Scientist: The target is Immunity protein 70 from Streptococcus: MTVGLKVDLYWYSIGTGDFLHSFFSTICVRLENNVWGSRFPILMNELYSGKLEPHQLEEALRELETIQKELERINPNQVVWDNEDRSKMPPWGDNISPDIKALSDYFVTSSGKNLISVIKRALLDAIDEQVELEIKNL

The starting minibinder is: NELAELAGLKERDDDDSPLAKAFKEFNEAAEKLFPGDEAMLEALQEIAQFLIYNPGGSREKAGEKALELLEEFAKENQ

Modelled complex:
Amino acid sequence: MTVGLKVDLYWYSIGTGDFLHSFFSTICVRLENNVWGSRFPILMNELYSGKLEPHQLEEALRELETIQKELERINPNQVVWDNEDRSKMPPWGDNISPDIKALSDYFVTSSGKNLISVIKRALLDAIDEQVELEIKNL
Amino acid sequence: NELAELAGLKERDDDDSPLAKAFKEFNEAAEKLFPGDEAMLEALQEIAQFLIYNPGGSREKAGEKALELLEEFAKENQ
């Protein structure tokens, strides 16, 4: 199943559901002290459950910008594939390309784009149009 | 993305980086070879993603390697 973001008629490709979950798992464990949604409830609870309404978009963007700044300081070896089963590993293992220098650069979509940048663009587009931002399966 | 177009959605594709361009080519070629084959397309995307993280070299070449693998796969299945 291919997961992506939808804003009006635009589609923003992400990847598999497991891949997207790994982004949120990493935030939970590393930035929220393993308490899901404790710091970033709009992204972690509202967006991840399916969508953001227009009134939630600006706070989601602020959450994402904080996440980006903090992940810039964390080594990629701190990625968490699944916060509910810490024995699970990314399919590509932990001996990854040295070009990936921080967790802010770790997540790359199936379209070869930085995941954080993709979410930020979708949020900005949704703010500009004043419409909802959805997570969808195709 | 053909699945997005069938749903009436327009792929947001304004990133011109070499990696993004190569993966756009990869995804378009895969969809032409295996139209509507959701399982195969998902498997091919997982292979492409693997190369981003473990390219056997620099990440900049992951897209080129993915395209080479797809072309080889297509020849063997024709």

All structures and changes in binding here are predicted, not measured.

The first design is L51I/Y53F/R59F. Binder Leu51 has no steady target contact, Tyr53 lies against target Trp92 and hydrogen-bonds to backbone at Ser97, Tyr106 and Val108, and binder Arg59 engages target Asp99, Ile100 and Asp105. Hypothetically, would binding get worse or better?

Colleague: Far worse, by prediction, so the start remains our reference, the best design so far. No reliable pose emerges. Two phenylalanines may be poor partners for a surface offering so many polar backbone groups.

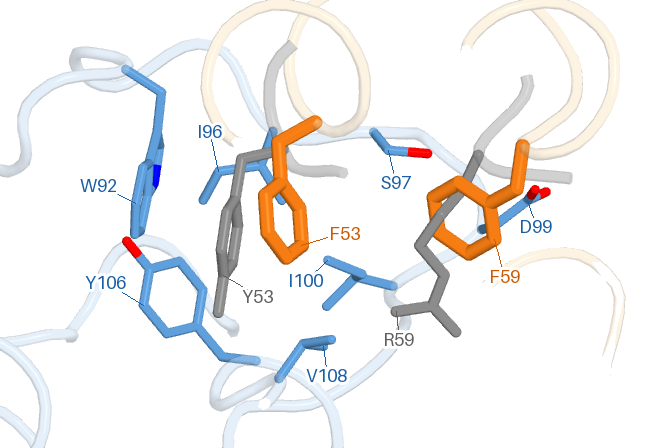
Y53F and R59F near target Trp92, Asp99 and Tyr106, with old side chains gray, new ones orange and target residues blue. Dashes in these pictures mark polar contacts in a single prediction; some don't hold up in repeat predictions, and the text doesn't count them.

Scientist: Binder Leu19 and Phe23 cover target Gly112, and Phe23 also meets target Ser111. Is L19F/F23L likely to reinforce the interaction?

Colleague: No, it likely undermines it, and the binder's placement becomes uncertain. Glycine lets side chains approach the backbone closely, so shape may matter here as well as hydrophobicity.

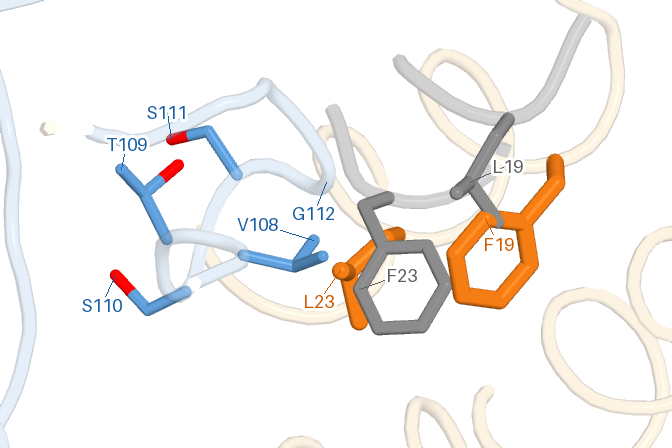
L19F and F23L beside target Ser111 and Gly112.

Scientist: Binder Lys10 pairs its backbone with target Leu9 and Trp11 and rests on Tyr10, while binder Glu38 grazes target Met1 and Leu138. How would a binder carrying K10Q/E38H fare?

Colleague: Likely on par with the reference, so neither mutation is kept. Gln10 preserves those contacts, presumably because backbone pairing needs no lysine, and His38 finds no lasting partner.

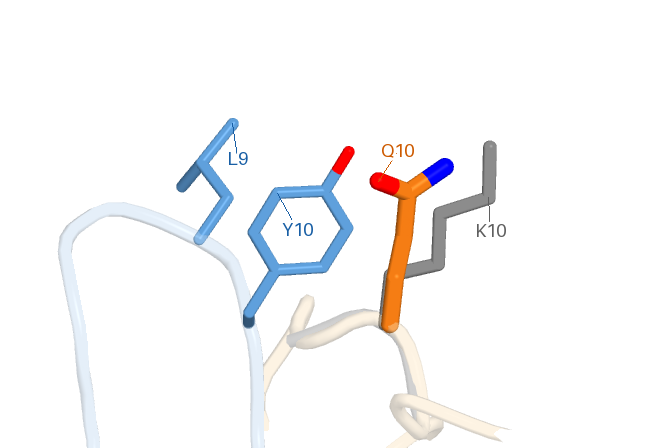
K10Q beside target Leu9 and Tyr10.

Scientist: Binder Ala4 touches target Trp11, and binder Leu19 covers target Gly112. Binder Arg12 pairs with the target's Trp11 backbone and forms a salt bridge with Asp125. Is A4I/R12P/L19E favourable or unfavourable?

Colleague: Strongly unfavourable in the prediction, with no dependable pose. Proline lacks both the backbone NH and the charge of arginine, and glutamate puts charge at a packing site. Either could hurt.

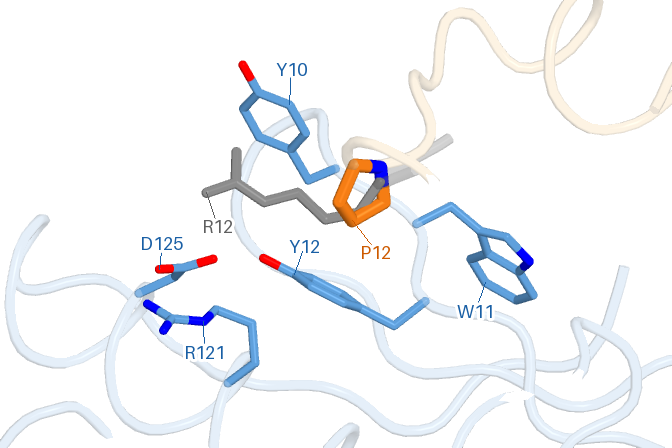
R12P near target Trp11, Arg121 and Asp125.

Scientist: Binder Gln49 and Tyr53 both contact target Trp92 and hydrogen-bond to the Val108 backbone. Would Q49V/Y53F make binding worse or better?

Colleague: Far worse is the prediction, and the complex is unresolved. Neither new side chain can hydrogen-bond, which may leave target backbone covered without a polar partner.

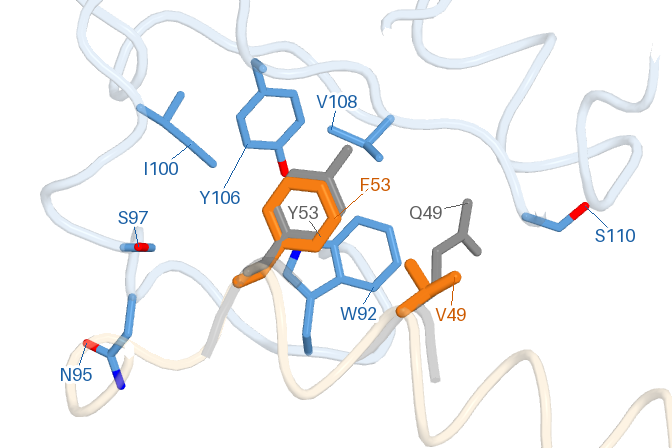
Q49V and Y53F near target Trp92, Tyr106 and Val108.

Scientist: Binder Asn1 brushes target Trp11, binder Lys32 has no stable contact, and binder Gln45 leans on target Ser110. Is N1S/K32E/Q45E likely to strengthen the interaction?

Colleague: No, it is likely left as is. Ser1 and Glu32 make no steady contact, and Glu45 only skims Ser110, suggesting that this packing contributes little.

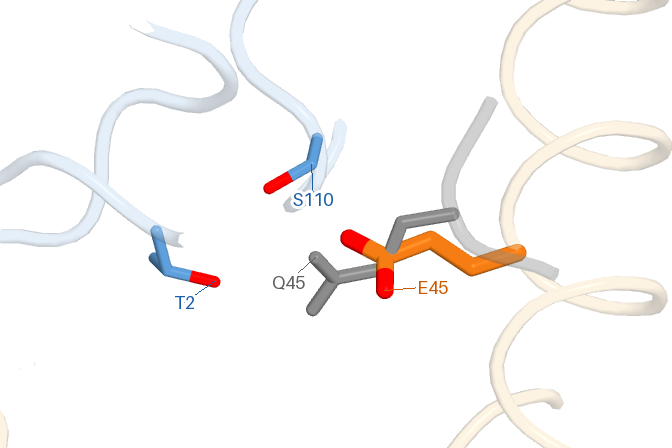
Q45E near target Thr2 and Ser110.

Scientist: Binder Glu11 hydrogen-bonds to target Ser13, binder Phe50 sits against target Pro91 and Trp92, and binder Glu60 just reaches target Asp99. How would E11N/F50Y/E60L compare with the reference?

Colleague: Likely worse, with no trustworthy picture of the new contacts. The shorter Asn11 might miss Ser13, or the hydroxyl of Tyr50 might fit poorly.

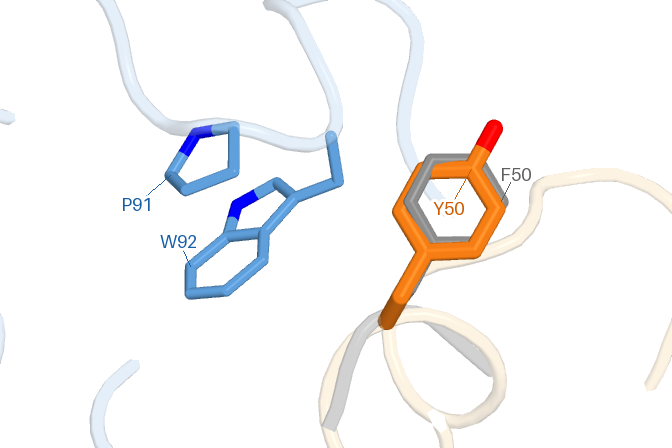
F50Y beside target Pro91 and Trp92.

Scientist: Binder Gly8 grazes target Leu9, and binder Lys10 pairs with backbone at target Leu9 and Trp11. State whether G8Y/K10N is favourable or unfavourable.

Colleague: Neither; it is predicted to be neutral. Tyr8 finds no steady partner, and Asn10 keeps the Trp11 pairing but merely packs against target Leu9. Binder Leu3 and Leu6 gain contacts while binder Ala4 and Leu9 lose some, perhaps an even trade.

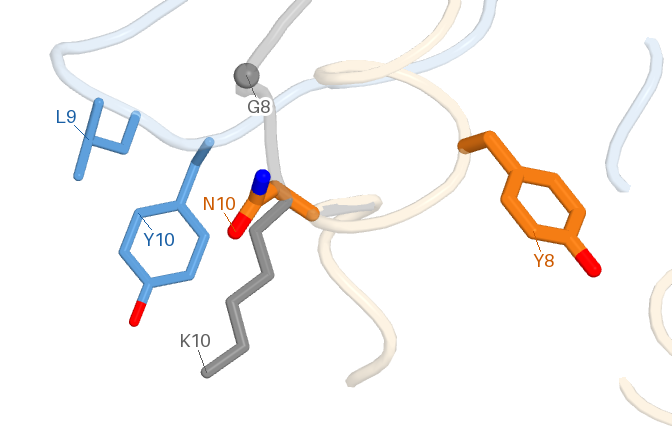
G8Y and K10N beside target Leu9 and Tyr10.

Scientist: G8I/E42Q changes that glycine again, along with binder Glu42, which touches target Met1 and hydrogen-bonds to its backbone. Hypothetically, is binding worse or better?

Colleague: Neither, as modelled. Ile8 packs against target Leu9, Gln42 touches Met1 without the hydrogen bond, and binder Ala4 leaves target Trp11. Gains and losses may cancel.

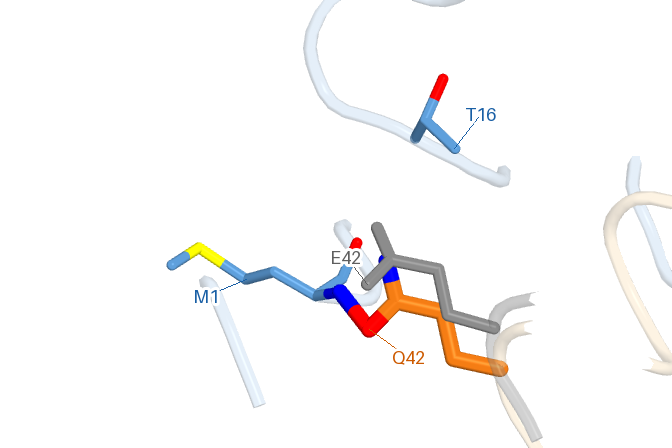
E42Q near target Met1 and Thr16.

Scientist: Binder Leu3 hardly reaches target Leu138, while binder Leu19 and Phe23 cover the target's Gly112 loop. Is L3H/L19Y/F23N likely to reinforce the interaction?

Colleague: No, it is likely undermined, and no clear binding mode appears. A small, polar asparagine probably cannot replace phenylalanine's broad face, though the other mutations may contribute.

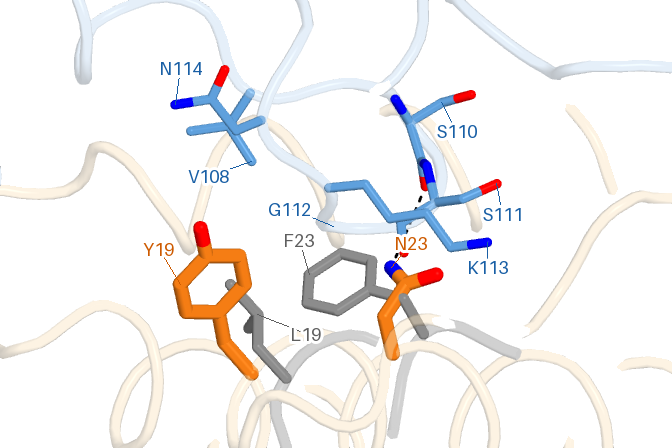
L19Y and F23N near target Ser111, Gly112 and Lys113.

Scientist: Binder Ala7 has no consistent contact, and Glu38 only skims the target. Were the binder to carry A7L/E38L, how would it fare?

Colleague: Likely level with the reference. Leu7 reaches target Leu138, binder Leu38 stays unengaged, and binder Asp13 gains a salt bridge with target Lys113. These additions may be too peripheral to matter.

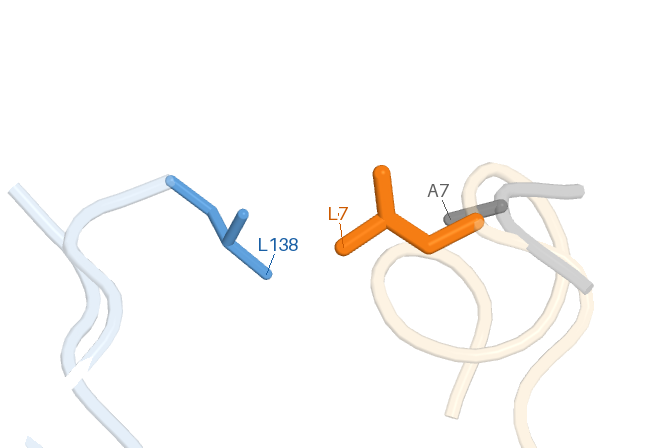
A7L beside target Leu138.

Scientist: Binder Phe23 covers target Ser111 and Gly112, and binder Tyr53 nestles among target Trp92, Ile100 and Tyr106. Is F23G/Y53F favourable or unfavourable?

Colleague: Very unfavourable, by prediction, leaving the pose in doubt. Glycine removes a packing surface and can loosen a helix, which may compound the loss of polarity at binder position 53.

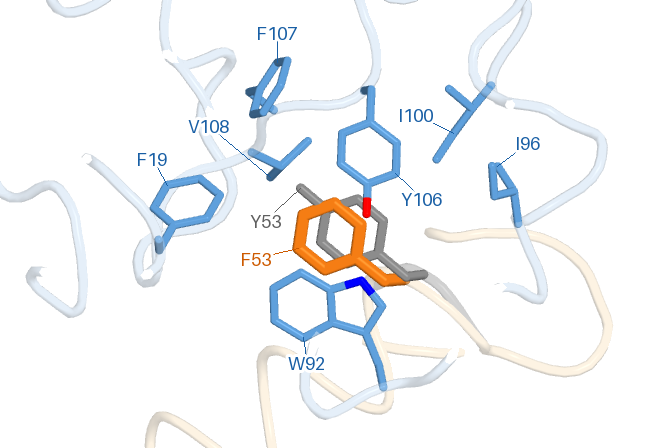
Y53F among target Trp92, Ile100 and Tyr106.

Scientist: The binder's Leu9 packs against the target's Lys6, Leu9 and Trp11. Binder Leu19 meets target Gly112, and binder Asn54 brushes target Trp92 and Asn95. Would L9W/L19Q/N54Y worsen or improve binding?

Colleague: It is expected to worsen it greatly, and the new contacts cannot be assigned. Larger rings might crowd the interface, while glutamine gives up leucine's nonpolar surface.

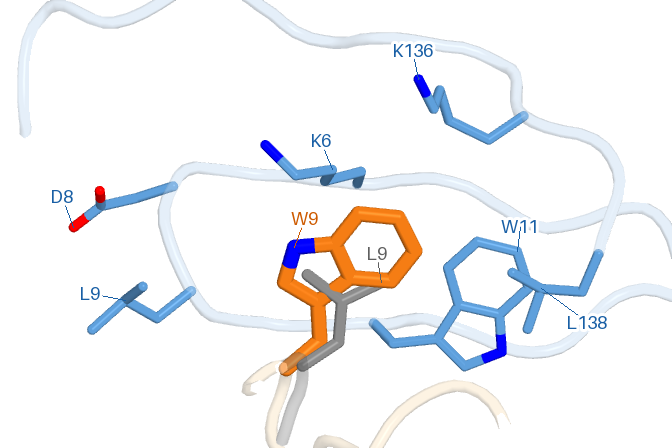
L9W near target Lys6, Leu9 and Trp11.

Scientist: L51I/Y53F changes the binder's unengaged Leu51 and its Tyr53, which hydrogen-bonds to target backbone, but leaves binder Arg59 intact. Is the interaction likely reinforced?

Colleague: No, likely undermined, again without a reliable pose. Lost polarity is a plausible cause, though Ile51 could disturb its helix. The drop is smaller than with L51I/Y53F/R59F, which suggests that R59F does harm of its own.

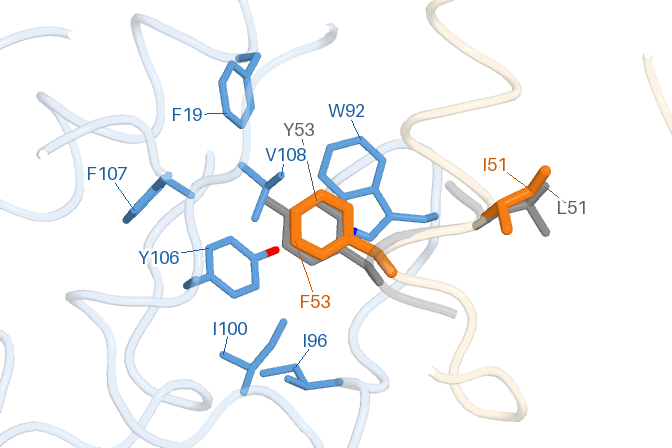
L51I and Y53F with target Trp92, Tyr106 and Val108.

Scientist: Binder Lys10 pairs with target Leu9 and Trp11, binder Glu11 bonds to target Ser13, and binder Gly57 grazes target Ser97. How would K10E/E11R/G57M fare?

Colleague: Likely on par with the reference. Glu10 loses the pairing, but binder Leu9 takes it up at target Trp11 while shedding some packing. Binder Arg11 forms salt bridges with target Asp125 and Glu129, and the backbone of binder Met57 bonds to Ser97. The binder seems to exchange one workable arrangement for another.

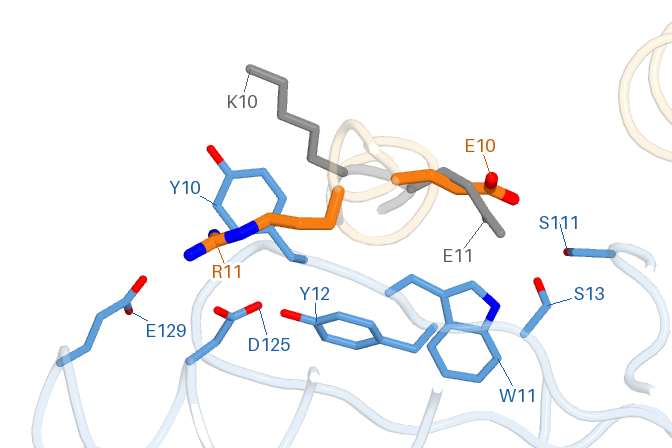
K10E and E11R near target Trp11, Asp125 and Glu129, with the old binder overlaid on the new pose.

Scientist: Binder Ala4 touches target Trp11, and binder Pro55 rests on target Ser97. Binder Gln49 meets target Phe19 and Trp92 and bonds to the Val108 backbone. Is A4L/Q49H/P55A favourable or unfavourable?

Colleague: Strongly favourable in the prediction, and this design becomes the reference. Leu4 spans target Trp11 and Leu138, His49 keeps the Trp92 packing and Val108 bond, and the Ala55 backbone bonds to Ser97. Binder Phe23 and Gln45 also gain contacts with target Ser110. Leucine adds reach, histidine offers a polar ring, and replacing proline frees a backbone NH. Each may help, but their shares cannot be separated.

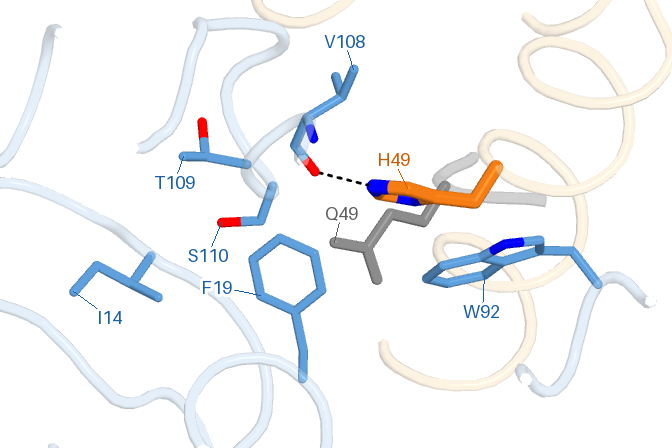
Q49H near target Phe19, Trp92 and Val108.

Scientist: In this reference, binder Glu38 brushes target Met1, and binder Tyr53 lies against target Trp92, Ile100, Tyr106 and Val108 with its hydrogen bonds intact. Hypothetically, would E38Y/Y53L bind worse or better?

Colleague: Far worse, as computed, with no settled pose. Since Glu38 is so marginal, suspicion falls on Leu53, which offers neither a ring nor a polar side chain.

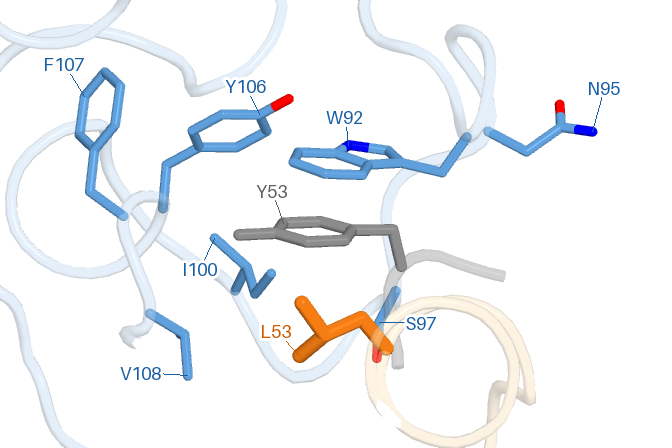
Y53L among target Trp92, Ile100, Tyr106 and Val108.

Scientist: Binder Phe23 now covers target Ser110 through Gly112, binder Glu42 touches target Thr16, and binder His49 engages target Trp92 and Val108. Is F23Y/E42K/H49Y likely to reinforce the interaction?

Colleague: No, it is likely undermined severely, and the geometry is uncertain. Tyrosine may be too long for histidine's site, but the charge reversal or the hydroxyl on Tyr23 could also be responsible.

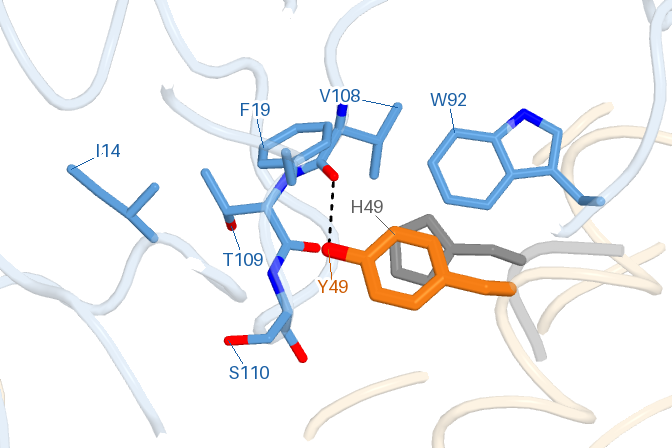
H49Y near target Phe19, Trp92 and Val108.

Scientist: Binder Tyr53 sits by target Trp92 and bonds to backbone at Ser97, Tyr106 and Val108, while binder Gly56 skims target Pro98. Were the binder to carry Y53H/G56K, how would it fare?

Colleague: Likely better than the reference, which it replaces. His53 retains packing on Trp92 and Tyr106 and backbone pairing with Ser97, but loses the other hydrogen bonds, and Lys56 still only skims Pro98. Binder His49 trades its bond to target Val108 for packing, and binder Asn54 loses one to target Trp92. These contacts do not explain the gain. A compact polar ring may suit the site, or lysine may complement the nearby target Asp99.

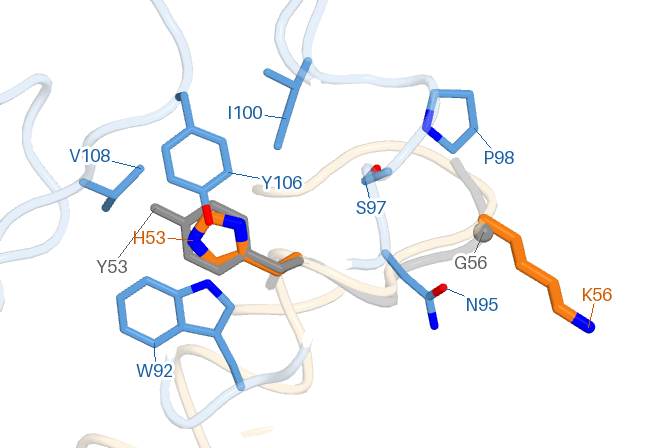
Y53H and G56K near target Trp92, Ser97, Pro98 and Tyr106.

Scientist: Which design is best overall?

Colleague: The one carrying A4L/Q49H/Y53H/P55A/G56K, predicted to bind far better than the start. Its sequence is: NELLELAGLKERDDDDSPLAKAFKEFNEAAEKLFPGDEAMLEALQEIAHFLIHNAKGSREKAGEKALELLEEFAKENQ

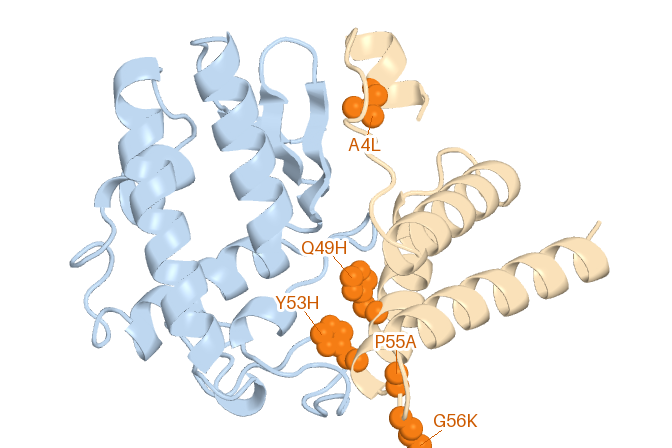
The final complex, with the target pale blue, the binder pale orange and side chains that differ from the start as orange spheres.

Scientist: What does this target want from a binder?

Colleague: Around target Trp92, Tyr106 and Val108, the predictions favour compact polar rings at binder positions 49 and 53, supported by nonpolar Phe50 and Ile52. Beside them, they favour backbone hydrogen bonds from binder His53 and Ala55 to target Ser97, and binder Arg59 against target Asp99.

At the target's Trp11 strand, the favoured arrangement has leucines at binder positions 4 and 9 and backbone pairing through 10 and 12, with the side chain at 10 fairly free. Binder Arg12 and Asp14 add salt bridges to target Asp125 and Arg121, respectively. Over the target's Gly112 loop, the predictions favour keeping binder Leu19 and Phe23.

Designs fare worse when they replace that pair, or carry a wholly nonpolar residue at binder position 53, valine or tyrosine at 49, phenylalanine at 59, proline at 12 or tryptophan at 9. Those mutations all come with others, so individual blame is tentative. Extra contacts from binder positions 7 and 8 bring no predicted gain.